# An antibody Fv against a *Pseudomonas* response regulator receiver protein

Target sequence: MDNRFPLKKLVVVIEDDAAIRMLVEDMMTDFFSRCVAFPTADEGLQYLASVQGVCDLVIADYGVPGALTGADLLKEVKQRWPGVPSILTSGYASEVIEIPPHVLYLQKPWSMEALSQAVRQVSFNPL

Starting Fv, numbered sequentially along each chain: VH: EVQLVESGGGLVQPGGSLRLSCAASGFPIIANPMSWVRQAPGKGLEWVSLIDIKGYTYYADSVKGRFIISRDNSKNTLYLQMNSLRAEDTAVYYCARSGAFGTLSVWGQGTTVTVSS VL: DIQLTQSPSFLSASVGDRVTITCRASQGIDFFLAWYQQKPGKAPKLLIYGADTLQSGVPSRFSGSGSGTEFKLTISSLQPEDFATYYCQQGPGSSSITFGQGTRLEIK

The predicted pose of the binder on its target:
């Protein structure tokens, strides 16, 4: 019997590659009723501030244009809105970057199945 | 230990060129956005340039077209090529690593550039 | 470009005083403001980021407040080592980073 989790309300996605961004947005329709995506961490953080951190998940790619990395954004999310679950994706090995605490790390290349599992783990399976 | 060390400052005539270096240790420069910031004698801080992780570069209007920020990942070193120097470019030049909210969380000790005839 | 204006430009105060420095932005910048301390001959040191979050290792007598266009740095009980120039800075998400003109704080 295939039972799906109830939809959450909002996911915020930071990904600068337009094709990957569209793919992730499509995947998120299985989990969230709304997905808002940005090509930079700077824009994503501005959005999160404008909604006072009211969202159910943030997925951020580490390597995006601008002054902030995706890890910088997630560090601020954890400090300012600690109840918001977070996934960091990156092409870098975990030894090369500083991964914020309490963030699920998903190294590229990742499969659709791996990302789906990560979303279920952080948003739908309470620790 | 995270550290930034600038070098390459000196005395140069107007219209001349100079290349500043910033050696980073304790973190990989390729994985962090990096900035140059300057401070003229007795004056405040002025942001000069940034290079992001994707290699895109950003400049203050006062230096656009004259200064070139770059990096050498094999040497873990940031550079600022300064061309067509003017008297108003006289300053201490700092390199800095970006952090949370676009702040400059790690700074070098600075290198002095004097542009004078 | 966003302009940041600090007030006062110069402040003299006694050890133990409560001191407040104001930074005003020409446009709304949400929480995207930092405060730096700079002592003579030294590089700036980050004190506060995100308007109100204390950087690791900064004494708890420092605090930040504000959002939008008006921000304050407060030192609750001034110490002799707090003699310095203080700068505000904005910068996330834009092609430029801007500093305030500075506030020189003298102890006395």
């Amino acid at each position: 019997m295939d039972n799906r989790f109830p939809l959450k309300k909002l996911v915020v996605v930071i990904e600068d590659d337009a094709a990957i961004r569209m793919l992730v947005e499509d995947m998120m329709t299985d989990f969230f009723s709304r997905c808002v995506a940005f090509p930079t961490a700077d824009e994503g953080l501005q959005y999160l501030a404008s909604v006072q951190g009211v969202c159910d998940l943030v997925i951020a790619d580490y390597g995006v244009p601008g002054a902030l990395t995706g890890a910088d954004l997630l560090k601020e999310v954890k400090q300012r809105w600690p109840g918001v679950p977070s996934i960091l994706t990156s092409g870098y090995a975990s030894e090369v970057i500083e991964i914020p605490p309490h963030v699920l790390y998903l190294q590229k290349p990742w499969s659709m199945e791996a990302l789906s599992q990560a979303v279920r783990q952080v948003s739908f399976n309470p620790l | 230990e995270v550290q930034l060390v600038e070098s390459g400052g000196g005395l140069v005539q107007p219209g001349g060129s100079l290349r500043l270096s910033c050696a980073a240790s304790g973190f990989p420069i390729i994985a962090n956005p990096m900035s140059w910031v300057r401070q003229a004698p007795g004056k405040g801080l002025e942001w000069v340039s940034l290079i992001d992780i994707k290699g895109y570069t950003y400049y203050a209007d006062s230096v656009k077209g004259r200064f070139i920020i770059s990096r050498d990942n094999s040497k873990n070193t940031l550079y600022l090529q300064m061309n067509s120097l003017r008297a108003e470019d006289t300053a201490v030049y700092y390199c800095a690593r970006s952090g949370a909210f676009g702040t400059l969380s790690v700074w070098g000790q600075g290198t002095t550039v004097t542009v004078s005839s | 470009d966003i302009q940041l204006t600090q007030s006062p430009s110069f402040l003299s105060a006694s050890v133990g005083d409560r001191v407040t420095i104001t930074c005003r932005a020409s446009q709304g910048i949400d929480f995207f403001l930092a405060w730096y301390q700079q002592k003579p001959g030294k590089a700036p040191k980050l004190l506060i980021y995100g308007a109100d979050t204390l950087q690791s290792g900064v004494p708890s007598r420092f605090s930040g407040s504000g959002s939008g266009t008006e921000f304050k740095l407060t030192i609750s009980s001034l110490q002799p080592e707090d003699f310095a120039t203080y700068y505000c800075q904005q910068g996330p998400g834009s092609s430029s980073i801007t500093f305030g003109q500075g506030t020189r704080l003298e102890i006395k």

All structures and binding effects below are a model's predictions, presumably reasonable but not measured.

## 1. Heavy-chain K54R/A100L

Lys54 in CDR-H2 forms a salt bridge with target Asp16 and lies against Val64 and Pro65, while Ala100 in CDR-H3 touches target Glu76. Carrying K54R/A100L, the binder is predicted to bind far less readily than the starting design, which remains the reference.

No reliable pose emerges. Arginine keeps the charge but changes its geometry, and leucine adds bulk, so either could disturb a close fit.

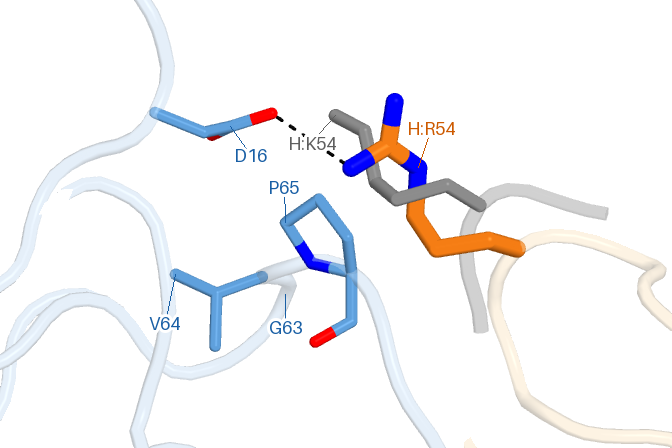
Heavy-chain K54R near target Asp16, Val64 and Pro65, with the old side chain gray, the new one orange and target residues blue. Each close-up shows one of several predicted models, with close polar atoms joined by dashes; a bond that most other predictions lack is treated as absent in the text.

## 2. Heavy-chain D52N and light-chain F31L

Heavy-chain Asp52 rests on the target's Pro65–Gly66 loop and hydrogen-bonds to the Gly66 backbone. Light-chain Phe31 contacts target Ala49 and Arg80. Following D52N/F31L, modelled binding is much weaker.

The model cannot place this mutant with confidence. Losing either the carboxylate, a strong hydrogen-bond acceptor, or the broad aromatic face could be responsible.

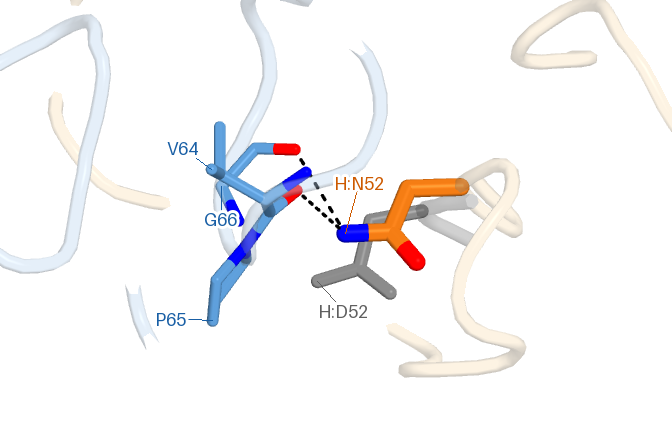
Heavy-chain D52N beside target Val64, Pro65 and Gly66.

## 3. Light-chain F31Y/F32L

These CDR-L1 phenylalanines cover a helical surface, Phe31 at target Ala49 and Arg80, and Phe32 at target Leu45 and Gln46. With F31Y/F32L in place, the binder is predicted to underperform the reference.

Tyr31 keeps only the target's Arg80, and Leu32 merely grazes its Leu45. Two other contacts with target Glu76 also disappear. Reduced nonpolar coverage probably explains the decline.

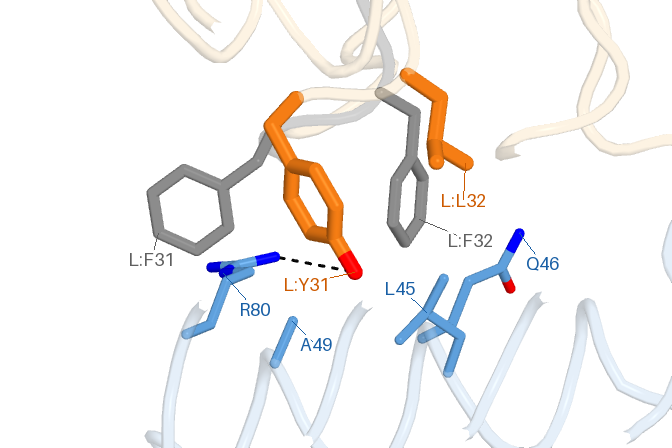
Light-chain F31Y/F32L with target Leu45, Gln46, Ala49 and Arg80.

## 4. Heavy-chain T103D/L104R

Neither Thr103 nor Leu104 in CDR-H3 makes steady contact with the target. T103D/L104R raises computed binding, and this mutant becomes the reference.

Asp103 forms a salt bridge with target Lys75, and Arg104 with target Asp72. Complementing two opposite charges on one helix is the likely benefit, though the substitutions' shares are unknown. Heavy-chain Phe101 also gains target Leu68, and light-chain Phe31 gains target Leu45 and Glu76, while heavy-chain Ala100 and light-chain Tyr49 release Glu76.

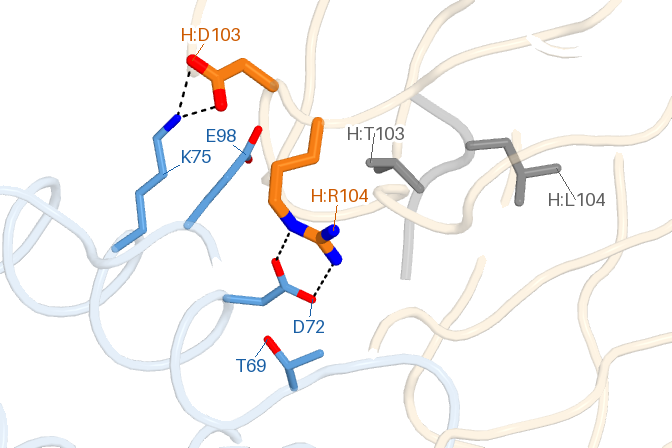
Heavy-chain T103D/L104R near target Asp72 and Lys75, with the old binder overlaid on the new pose.

## 5. Light-chain G50W

Gly50 in CDR-L2 hydrogen-bonds through its backbone to target Arg80. Given G50W, the binder is expected to bind far less readily.

No dependable pose is found. Glycine lets the backbone approach closely, and a rigid indole probably has no room here.

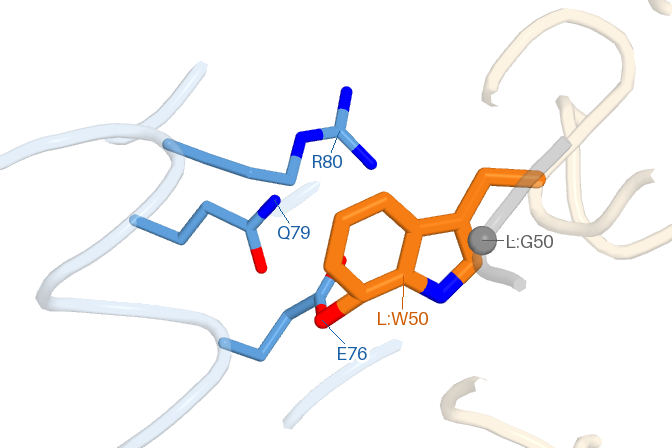
Light-chain G50W with target Glu76, Gln79 and Arg80.

## 6. Heavy-chain I30Q/Y58P

Ile30 in CDR-H1 makes a backbone hydrogen bond to target Tyr92, and Tyr58 in CDR-H2 brushes target Pro65 and Gly66. After I30Q/Y58P, predicted binding is much weaker.

The pose shifts, and neither new residue holds a steady contact. Interactions with target Val96, Leu45 and Gln46 are lost elsewhere. Proline may distort the backbone supporting CDR-H2, although the glutamine cannot be excluded as a cause.

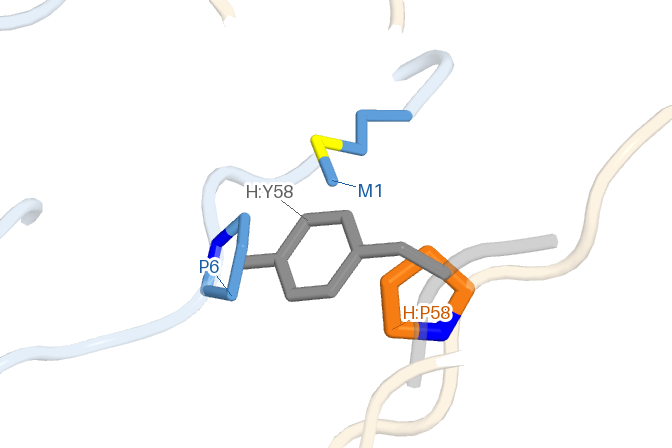
Heavy-chain Y58P with target Met1 and Pro6, the old binder overlaid on the new pose.

## 7. Heavy-chain N32E

Asn32 in CDR-H1 only grazes target Tyr62. With N32E, the binder falls far below the reference in predicted binding.

The pose becomes uncertain, which so slight a contact does not explain. Asparagine may support the loop's shape, or the added charge may be poorly accommodated.

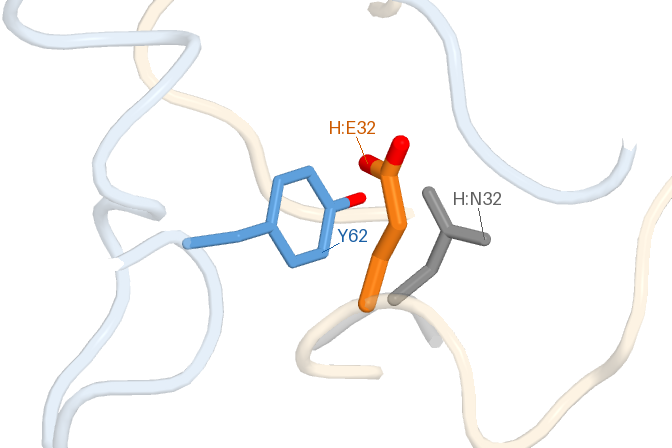
Heavy-chain N32E near target Tyr62, with the mutant overlaid on the earlier pose.

## 8. Light-chain G91Q

Gly91 in CDR-L3 has no steady contact with the target. G91Q improves computed binding and is carried into the new reference.

Gln91 makes no steady contact either, and light-chain Phe31 loses target Leu45. The contacts do not account for the gain; glutamine may restrain a flexible loop.

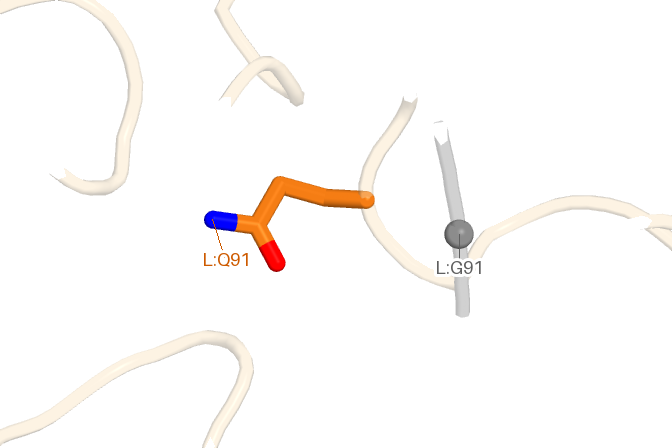
Light-chain G91Q, with no target residue close enough to be drawn.

## 9. Heavy-chain A31Y/R104E

Ala31 in CDR-H1 touches target Tyr92 and makes a backbone hydrogen bond to target Tyr62. Arg104 pairs with target Asp72. Bearing A31Y/R104E, the binder is predicted to bind far less readily.

No trustworthy pose results. Glutamate would face a like charge, and tyrosine could crowd the target's two aromatic rings; either might suffice.

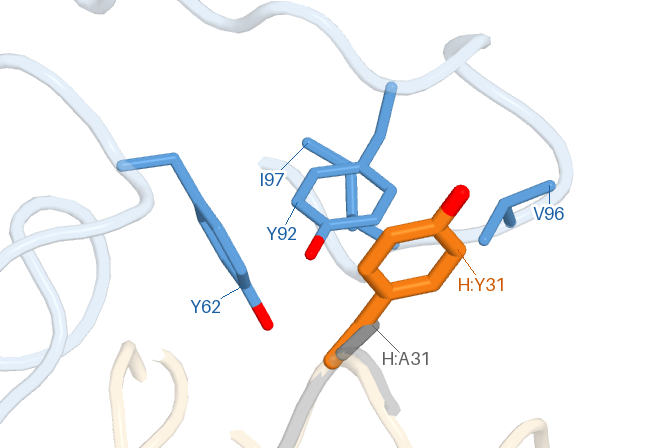
Heavy-chain A31Y near target Tyr62 and Tyr92, with the mutant overlaid on the earlier pose.

## 10. Heavy-chain L50I/R104G

Leu50 in CDR-H2 sits against target Ala67, and Arg104 supplies the salt bridge to target Asp72. Following L50I/R104G, modelled binding is weaker.

Ile50 still touches the target's Ala67, whereas Gly104 makes no steady contact. The missing salt bridge is the likelier cause, although neither substitution is tested alone.

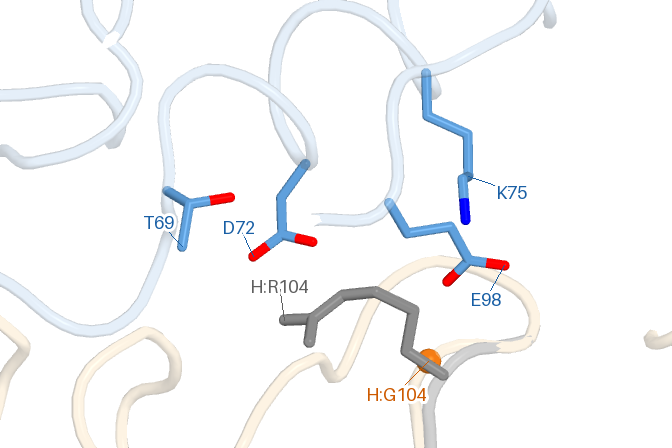
Heavy-chain R104G near target Asp72 and Lys75.

## 11. Heavy-chain I53L and light-chain D30M

Heavy-chain Ile53 contacts target Tyr62, Gly63, Thr69 and Tyr92. Light-chain Asp30 has no steady partner. With I53L/D30M in place, the binder is predicted to outperform the reference and replaces it.

Light-chain Met30 lies along target Gln46, Ala49 and Ser50. Heavy-chain Leu53 keeps the old contacts except target Tyr92, and its neighbor Lys54 releases target Val64. Methionine's flexible, nonpolar chain plausibly helps by covering more helix, but leucine may also contribute.

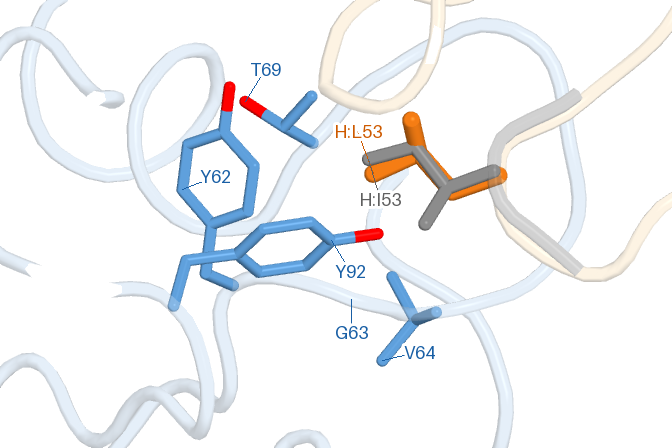
Heavy-chain I53L among target Tyr62, Gly63, Thr69 and Tyr92.

## 12. Heavy-chain I30R/G102T

Ile30 hydrogen-bonds through its backbone to target Tyr92, while Gly102 in CDR-H3 has no steady contact. I30R/G102T leaves computed binding about level, and the reference stands.

Arg30 preserves the backbone bond, so that interaction apparently does not require isoleucine. Thr102 touches target Asp72, heavy-chain Lys54 regains target Val64, and light-chain Gln91 replaces Pro92 against target Ala67. Added contacts need not bring a net gain.

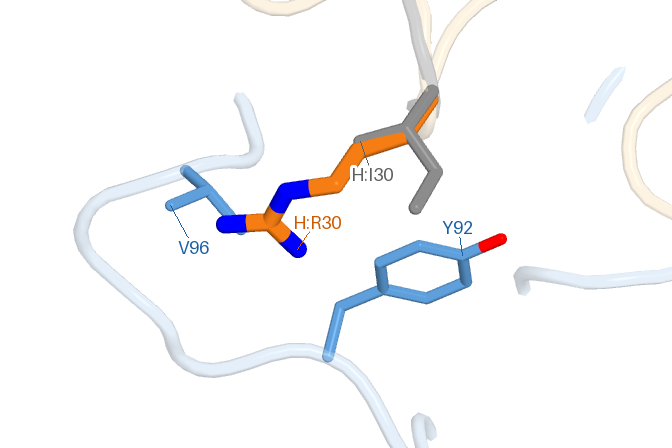
Heavy-chain I30R beside target Tyr92 and Val96.

## 13. Heavy-chain D52W/F101K

Asp52 holds the target's Gly66 backbone, and Phe101 nestles against target Leu45, Leu68 and Glu76. With D52W/F101K, the binder is expected to bind far less readily.

The model settles on no convincing pose. Tryptophan replaces a compact acceptor with a bulky ring, and lysine brings charge to a leucine-lined patch. Both are plausible liabilities.

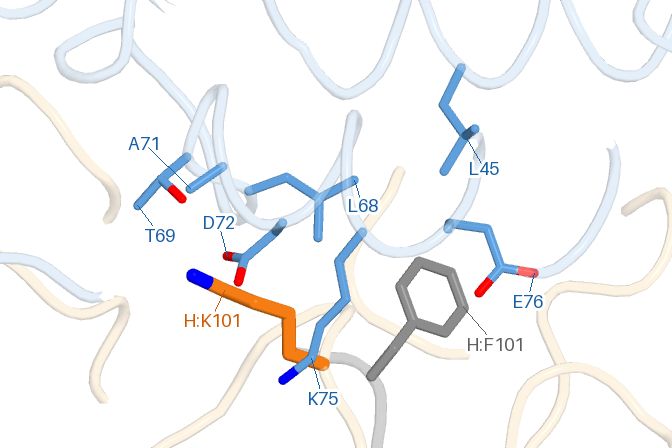
Heavy-chain F101K near target Leu45, Leu68 and Glu76, with the mutant overlaid on the earlier pose.

## 14. Light-chain G50K

Gly50 provides its backbone hydrogen bond to target Arg80. Following G50K, predicted binding is weaker.

Lys50 forms a salt bridge with target Glu76 and a hydrogen bond to Gln79, but gives up the Arg80 bond. CDR-L1 also loses contacts with target Ser50, Trp81 and Ala49. Flexible lysine seems easier to accommodate than tryptophan, yet both probably obstruct the close approach glycine allows.

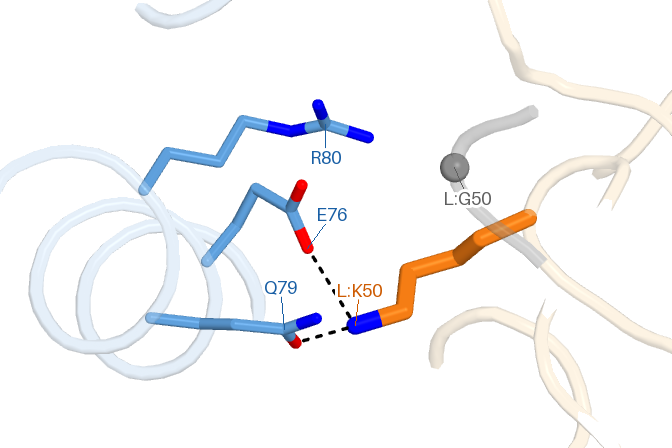
Light-chain G50K with target Glu76, Gln79 and Arg80.

## 15. Heavy-chain D52M/Y58H

Asp52 and, more lightly, Tyr58 touch target Pro65 and Gly66. With D52M/Y58H in place, the binder falls far short of the reference in modelled binding.

Its placement is unreliable. Methionine cannot reproduce the carboxylate's hydrogen bond. Every mutant lacking heavy-chain Asp52 fares much worse, which suggests its importance, although each carries a second substitution.

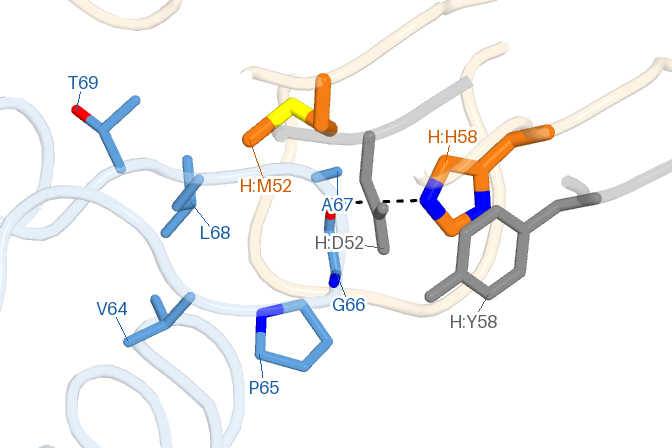
Heavy-chain D52M/Y58H along the target loop from Val64 to Thr69.

## What the predictions favor

The best design is mutant 11, combining heavy-chain I53L/T103D/L104R with light-chain D30M/G91Q. It has a confidently modelled interface and is predicted to bind far better than the starting Fv.

Final sequences: VH: EVQLVESGGGLVQPGGSLRLSCAASGFPIIANPMSWVRQAPGKGLEWVSLIDLKGYTYYADSVKGRFIISRDNSKNTLYLQMNSLRAEDTAVYYCARSGAFGDRSVWGQGTTVTVSS VL: DIQLTQSPSFLSASVGDRVTITCRASQGIMFFLAWYQQKPGKAPKLLIYGADTLQSGVPSRFSGSGSGTEFKLTISSLQPEDFATYYCQQQPGSSSITFGQGTRLEIK

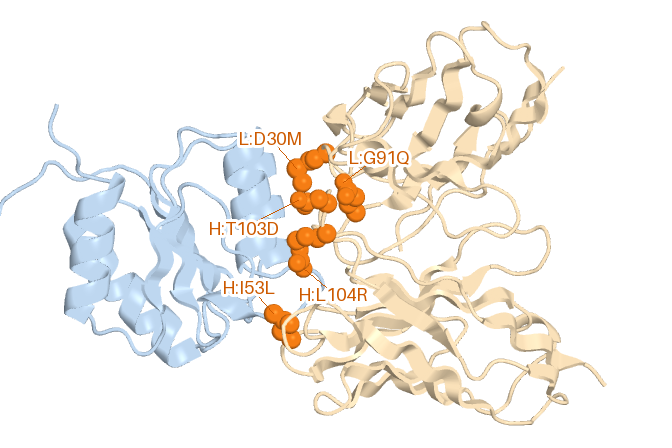
The final complex, with the target pale blue, the binder pale orange and side chains that differ from the start as orange spheres.

Along the target's Tyr62–Thr69 loop, the predictions favor a close heavy-chain fit: small Ala31, Asn32 unchanged, aliphatic residues at 50 and 53, Asp52 bonding to target Gly66, and Lys54 pairing with target Asp16.

On the helices, they favor phenylalanine at heavy-chain 101 and light-chain 31 and 32, with light-chain Met30 extending the nonpolar cover. Charges should be complementary: heavy-chain Arg104 for target Asp72, and light-chain Asp52 for target Arg80. Heavy-chain Asp103 is retained, though its bridge to target Lys75 is not among the final contacts. Light-chain Gln91 appears to help indirectly.

The clearest changes to avoid, each tested alone, are tryptophan or lysine at light-chain 50 and glutamate at heavy-chain 32. Paired substitutions also caution against replacing heavy-chain Asp52, Arg104 or the interface phenylalanines.